A binder at this site on the DUF4214 domain-containing protein of Oceanospirillum beijerinckii faced a mixed chemical problem. The largely helical surface set aromatic side chains, which favor burial, beside carboxylates, which are costly to strip of water without a polar partner. All structures and binding effects described here were predicted by computation, and none was measured.

Target sequence: IEFADQVFIPAYEEDLQAISMFYQQILGRRAEVDGFQWQAQHSGLGMSLGQLAVNFLESEEFTLKTGIEFDQLTIDNQIEALYNHMLGRESDVGGKAAWMEYAAAGHTIVEVAEGFMDSEETQGLFMAATEWNFIV

Starting nanobody (VHH): QVKLEESGGGLVQAGGSLRLSCAASGSGFNPLIMGWFRQAPGKEREFVADILRSGRKTYYADSVKGRFTIYRDNYKNTVYLQMNSLKPEDTAVYYCNAMNPFKGLNYWGQGTQVTVSS

Predicted starting complex, target first:
Amino acid sequence: IEFADQVFIPAYEEDLQAISMFYQQILGRRAEVDGFQWQAQHSGLGMSLGQLAVNFLESEEFTLKTGIEFDQLTIDNQIEALYNHMLGRESDVGGKAAWMEYAAAGHTIVEVAEGFMDSEETQGLFMAATEWNFIV
Amino acid sequence: QVKLEESGGGLVQAGGSLRLSCAASGSGFNPLIMGWFRQAPGKEREFVADILRSGRKTYYADSVKGRFTIYRDNYKNTVYLQMNSLKPEDTAVYYCNAMNPFKGLNYWGQGTQVTVSS
């Protein structure tokens, strides 16, 4: 992978906007160029955005900053972590119950995260993350 | 009030095909997840398939993979289930489900009977 210090990475693609959002929302920081390019490469190789989100939540950095070991949580608490760390809010009772029903139908937490990524609320956060497009 | 209207059920011989449809109607309802469950008499309701709003993420129960195809038309708020190579074990009432967990919406249809004869 070749890096340029002042490479402008336009976030016109939804995947690039989502990666910027994962850094901001899950890790609470901007991406470094190297880290961003690694995530973009894996997305370009067909890894879903839901899987990328779970990868951020399972990262050592996330665990060190929050004390949360995501892969050891119950499905209930994993869904809550998606609300807290992707959307920046607590779940509501109705929404939480619906996601629990979805998981009970046999869906994995990655598939729940796919639903989060497809939501209007999450996609609204892509727009907030577009300020990343202007970092030189 | 949101309403789900299923159609396309009926009687078919084993090996045949049916296409189920479920139209969601109601002001302002924009379902995130649409899908199908089924329930044979005396059995618990089971998941069949569902699809996210983008249409790119589809999920199937193992028992129907390769035979059933789900797709949706977001303009019509309608989900379809193409059922091929039907078996007598597919006999059930098929229920449409439409939900948006972020808006607290979770609706079920009244069901449509699918009967597969030998």
């Amino acid at each position: 992978i070749e890096f340029a210090d002042q490479v402008f990475i336009p976030a016109y693609e939804e995947d690039l906007q989502a990666i910027s959002m994962f850094y901001q929302q899950i890790l609470g920081r901007r991406a470094e160029v190297d880290g961003f390019q690694w995530q973009a490469q894996h997305s370009g190789l067909g890894m879903s955005l839901g899987q990328l989100a779970v990868n951020f939540l399972e990262s050592e950095e996330f665990t060190l900053k929050t004390g949360i070991e995501f892969d050891q949580l119950t499905i209930d608490n994993q869904i809550e972590a998606l609300y807290n760390h992707m959307l920046g809010r607590e779940s509501d009772v109705g929404g939480k119950a619906a996601w629990m029903e979805y998981a009970a139908a046999g869906h994995t937490i990655v598939e729940v995260a796919e639903g989060f990524m497809d939501s209007e609320e999450t996609q609204g956060l892509f727009m907030a993350a577009t300020e990343w497009n202007f970092i030189v | 009030q949101v309403k789900l209207e299923e159609s396309g059920g009926g009687l078919v011989q084993a090996g045949g095909s049916l296409r189920l449809s479920c139209a969601a109607s109601g002001s302002g309802f924009n379902p995130l997840i649409m899908g199908w469950f089924r329930q044979a008499p005396g059995k618990e309701r089971e998941f069949v398939a569902d699809i996210l709003r983008s249409g790119r993420k589809t999920y199937y129960a193992d028992s129907v993979k390769g035979r059933f195809t789900i797709y949706r038309d977001n303009y019509k708020n309608t989900v379809y289930l193409q059922m091929n190579s039907l078996k007598p074990e597919d006999t059930a009432v098929y229920y449409c489900n439409a939900m948006n967990p972020f808006k607290g919406l979770n609706y079920w249809g009244q069901g449509t009977q699918v009967t597969v004869s030998s």

Residues are numbered sequentially along each chain, without an antibody numbering scheme. Each variant was built on and compared with the template, the best design up to that point.

## Positions 53 and 57

With R53S+K57F, both in CDR2, the modelled interface improved. R53 had formed a salt bridge with the target's E120 and a backbone hydrogen bond to D118, whereas serine only grazed D118. F57 packed against target S48 and E114, which lysine had hardly reached, and binder Y59 gained a hydrogen bond to E114. The new packing may have outweighed the lost polar contacts, though the replacements were not separated. This variant became the template.

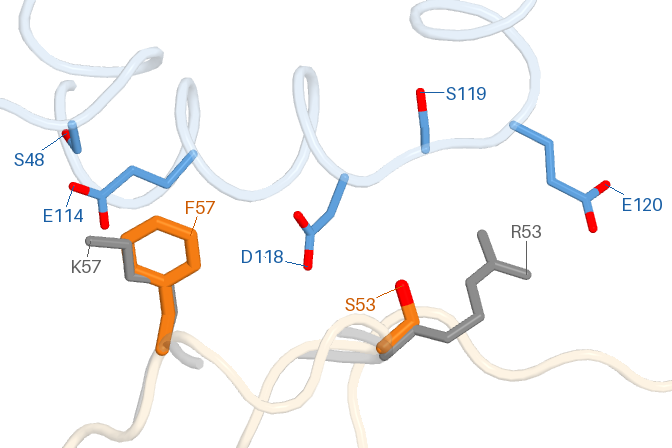
R53S+K57F near target S48, E114, D118 and E120, with old side chains gray, new ones orange and target residues blue. Dashes in these pictures mark polar contacts in a single prediction; some don't hold up in repeat predictions, and the text doesn't count them.

## Positions 102 and 106

F102I+N106K, in CDR3, was predicted to destabilize the complex severely. F102 had lain against target Y83, L87, W99, F116 and S119. Isoleucine lost L87 but reached E121 and made a backbone hydrogen bond to R89, while K106 turned a hydrogen bond with target E101 into a salt bridge. Binder Y59 lost its bond to E114. These contacts did not explain so large a decline.

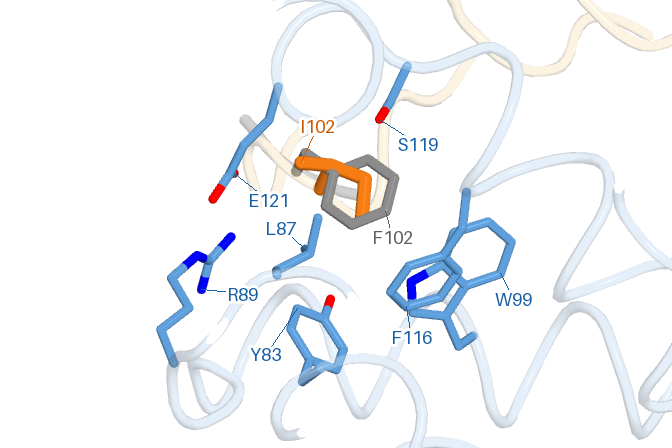
F102I among target Y83, L87, R89, W99 and F116.

## Positions 33 and 54

Predicted affinity was much lower for I33V+S54H. In CDR1, I33 had spanned the target's W99 and Y102, but the shorter valine reached only Y102. In CDR2, histidine still hydrogen-bonded to target D118, but without the backbone bond that S54 had made. Either loss could have mattered.

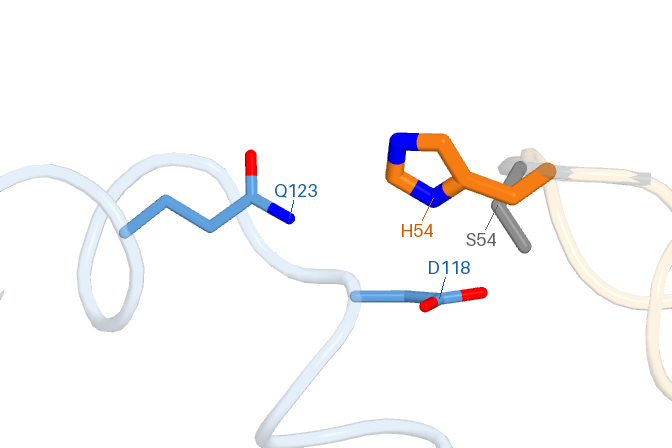
S54H beside target D118 and Q123.

## Position 52

L52S was predicted to bind far worse, and no reliable pose emerged. This CDR2 leucine had covered target E114, G115 and D118. Glycine leaves an exposed patch of helix that a nonpolar side chain can fill, and serine was probably too short and polar for the job.

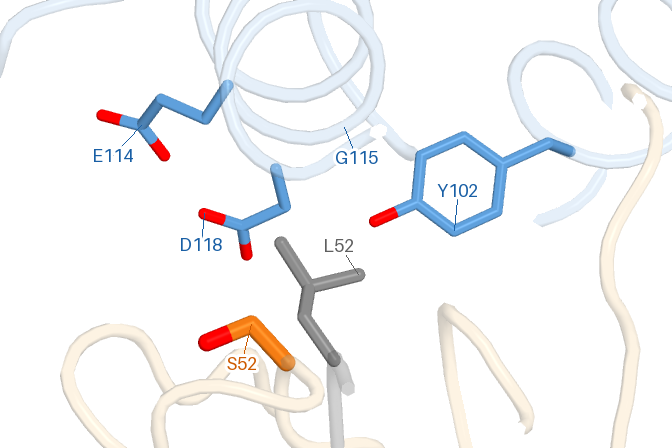
L52S with target Y102, E114, G115 and D118.

## Positions 50 and 59

The modelled interface deteriorated sharply with D50L+Y59R, leaving the binder's placement uncertain. Both CDR2 residues had engaged target H107, D50 by a hydrogen bond and Y59 by packing, and Y59 had also contacted E111 and E114. Leucine could not supply the aspartate's bond, and arginine lacked the ring, so either might have been responsible.

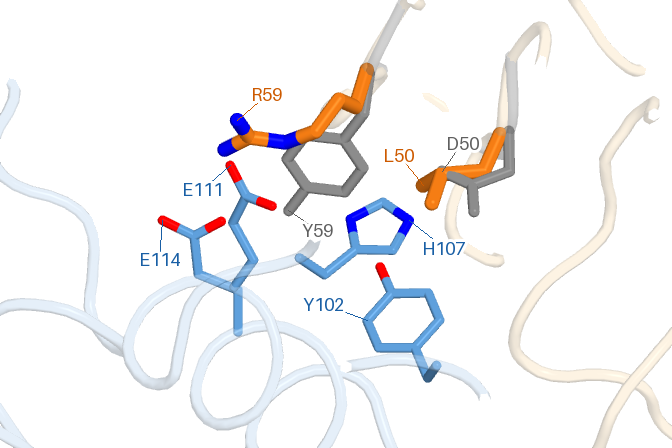
D50L+Y59R laid onto the template's pose, near target Y102, H107, E111 and E114.

## Positions 53 and 57 again

S53R+F57S lowered predicted affinity. The restored arginine merely brushed target D118 and E120, without its original salt bridge. S57 gave up the ring's packing on target S48 and E114, and binder Y59 lost its bond to E114. This suggested, without proving, that phenylalanine had driven the earlier gain.

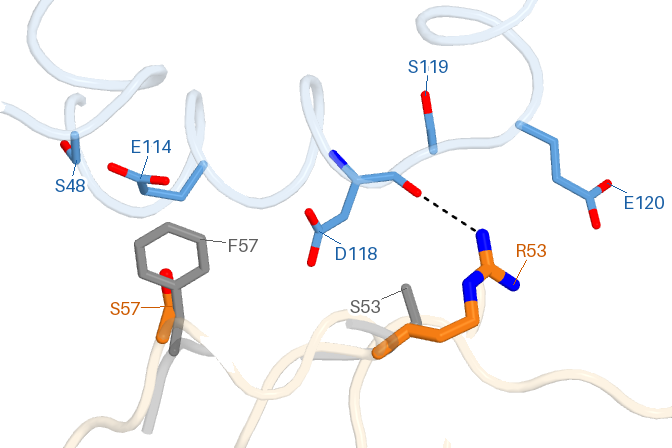
S53R+F57S near target S48, E114, D118 and E120.

## Position 101

P101R was predicted to destabilize the complex greatly, and yielded no dependable pose. The CDR3 proline had sat against target A98 and W99. A long, charged side chain probably fitted that nonpolar surface poorly, and removing proline may also have loosened the loop.

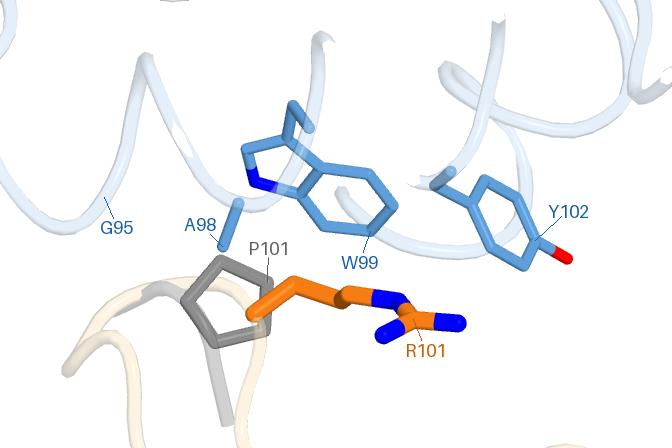
P101R beside target G95, A98, W99 and Y102.

## Positions 50 and 102

For D50N+F102Y, predicted affinity fell steeply and the binder could not be placed with confidence. Asparagine removed the charge facing target H107, while tyrosine added a hydroxyl to the ring that had packed among target Y83, L87, W99 and F116. Weaker pairing with histidine and a crowded hydroxyl were both plausible causes.

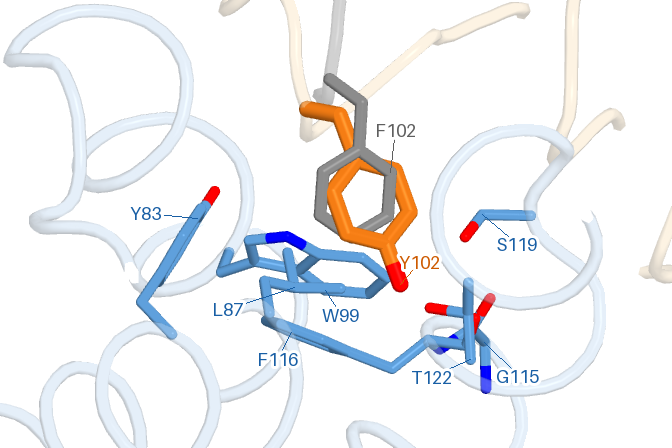
F102Y laid onto the template's pose, among target Y83, L87, W99 and F116.

## Positions 33 and 101

I33P+P101L was predicted to bind much worse, again without a trustworthy pose. Binder I33 and P101 had both rested on target W99, with I33 also on Y102 and P101 on A98. The new residues were still nonpolar, so side-chain shape or loop conformation probably mattered beyond hydrophobicity.

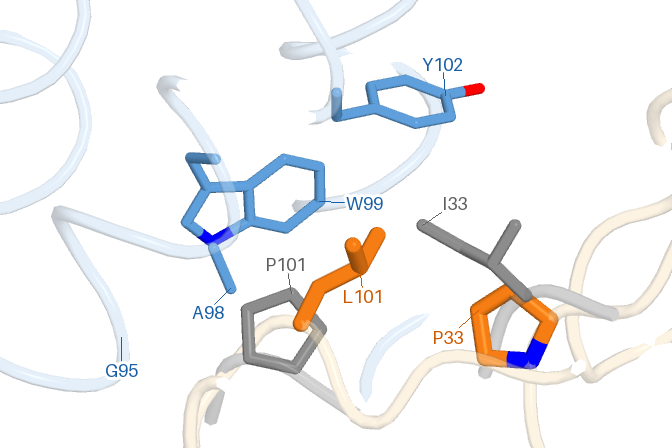
I33P+P101L near target G95, A98, W99 and Y102.

## Positions 33 and 52

With I33T+L52G the modelled interface deteriorated greatly, and the binder adopted a different pose. T33 left the target's W99 and Y102 to pack against and hydrogen-bond with W38. G52 kept no consistent contact where leucine had covered target E114, G115 and D118. Stripping nonpolar bulk from both loops apparently left too little to hold the original arrangement.

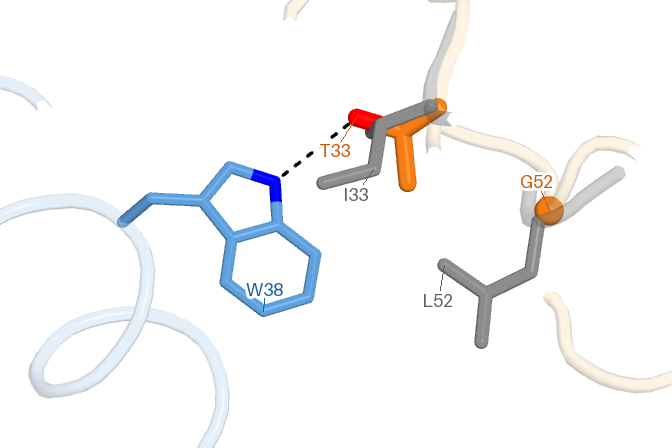
I33T+L52G with target W38, the template being laid onto the variant's pose.

## Position 59

Y59R alone gave far lower predicted affinity and no well-defined pose. Tyrosine had packed on target H107 and E111 while hydrogen-bonding to E114. Arginine might seem suited to those glutamates, but charge apparently could not substitute for the ring and its hydroxyl. This replacement could by itself have accounted for the D50L+Y59R result.

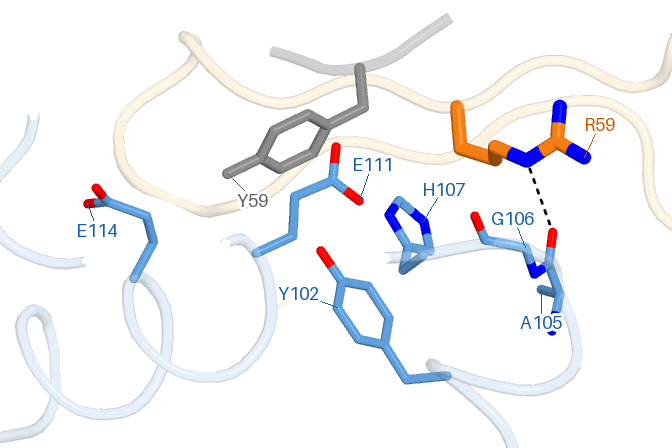
Y59R near target Y102, H107, E111 and E114.

## Position 59 again

Y59E was predicted to destabilize the complex, though less drastically than arginine. Glutamate packed on target G106 and H107 but lost E111 and E114, whose like charges may have repelled it. Binder L52 also lost contact with D118. Since neither charge matched tyrosine, its shape and hydrogen bonding seemed to be what counted.

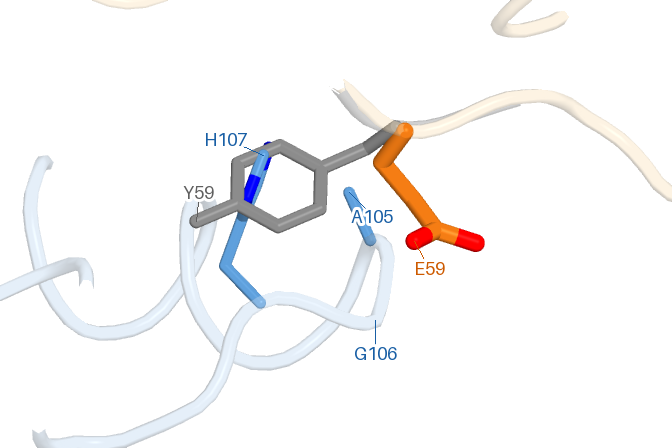
Y59E with target A105, G106 and H107, the template being laid onto the variant's pose.

## Positions 53 and 54

S53N+S54R was predicted to bind worse. N53, like serine, only skimmed target D118. R54 formed salt bridges with target E14 and D118 but, like histidine earlier, lacked the backbone bond to D118. Binder Y59 also lost its bond to E114, and F102 its packing on L87. A small residue at 54 may have let the loop approach more closely.

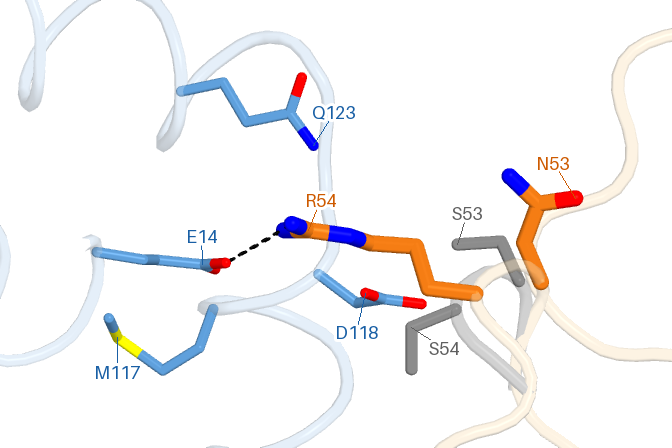
S53N+S54R near target E14, M117, D118 and Q123.

## Position 102

F102M raised predicted affinity. Methionine kept the packing on target W99, F116 and S119 but relinquished Y83 and L87. Elsewhere, binder F47 regained contact with target A105 and binder M99 packed on A98, while K103 lost a salt bridge to target E120. The contacts gave no clear explanation, although a flexible, unbranched, nonpolar side chain may have let the binder seat better. This variant became the new template.

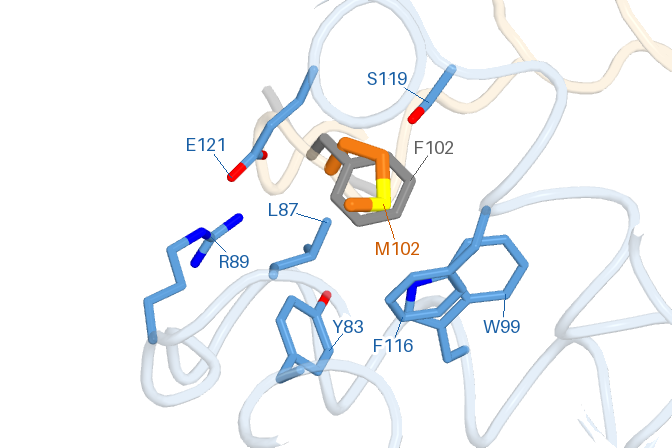
F102M among target Y83, L87, W99, F116 and S119.

## Positions 32 and 57

The modelled interface deteriorated with L32A+F57Y. In CDR1, L32 had packed on target W99, D118 and S119, whereas alanine made no lasting contact. Y57 preserved the packing on target S48 and E114. Binder S53 gained hydrogen bonds to D118, but L52 slipped off E114 and G115. Shortening L32 seemed the likelier cause, though it was not tested alone.

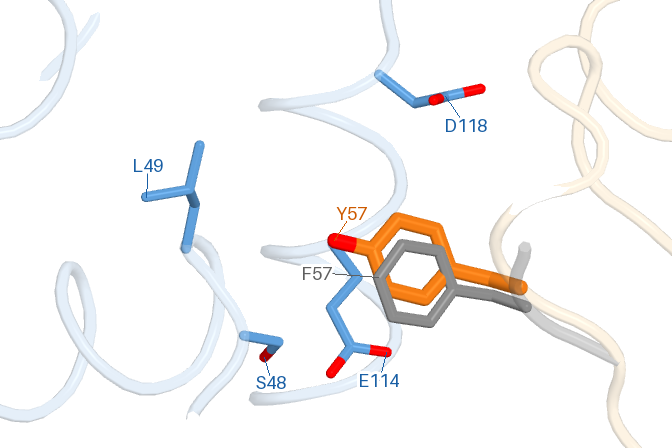
F57Y beside target S48, L49, E114 and D118.

## Positions 32 and 102

L32N+M102Q was predicted to bind far worse. N32 left target W99 and only brushed G115, D118 and S119. Q102 lost methionine's packing on W99 and F116, instead hydrogen-bonding to target Y83, W99 and E121, and binder S53 again bonded to D118. The new bonds probably could not repay the cost of desolvating amides and losing nonpolar packing.

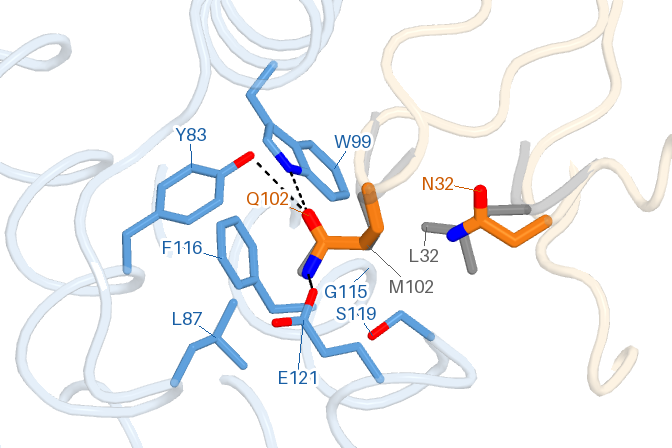
L32N+M102Q near target Y83, W99, F116, S119 and E121.

## What the target favored

The best design carried R53S+K57F+F102M. It had a confidently modelled interface and was predicted to bind far better than the starting nanobody.

Final sequence: QVKLEESGGGLVQAGGSLRLSCAASGSGFNPLIMGWFRQAPGKEREFVADILSSGRFTYYADSVKGRFTIYRDNYKNTVYLQMNSLKPEDTAVYYCNAMNPMKGLNYWGQGTQVTVSS

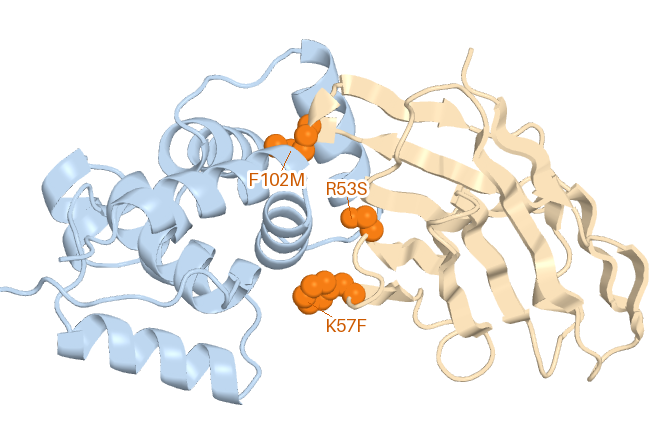
The whole final complex, with the target pale blue, the binder pale orange and side chains that differ from the start as orange spheres.

The predictions favored nonpolar cover around the target's W99, supplied by binder L32, I33, P101 and a flexible methionine at 102. Along the neighboring helix they favored leucine at 52 over target G115, an aromatic ring at 57 against E114, and tyrosine at 59 beside H107, E111 and E114. The polar contacts retained were binder D50 to target H107, a small S54 to D118, and N106 to E101. Support was firmest for L52, Y59, P101 and M102, since those positions were varied singly; the other preferences rested on paired replacements.

The predictions argued against shrinking the nonpolar residues or making them polar, enlarging position 54, and putting a charge at 59 or arginine at 101. Although the site was acidic, every variant that introduced arginine or lysine was predicted to bind worse than its template, even when new salt bridges formed.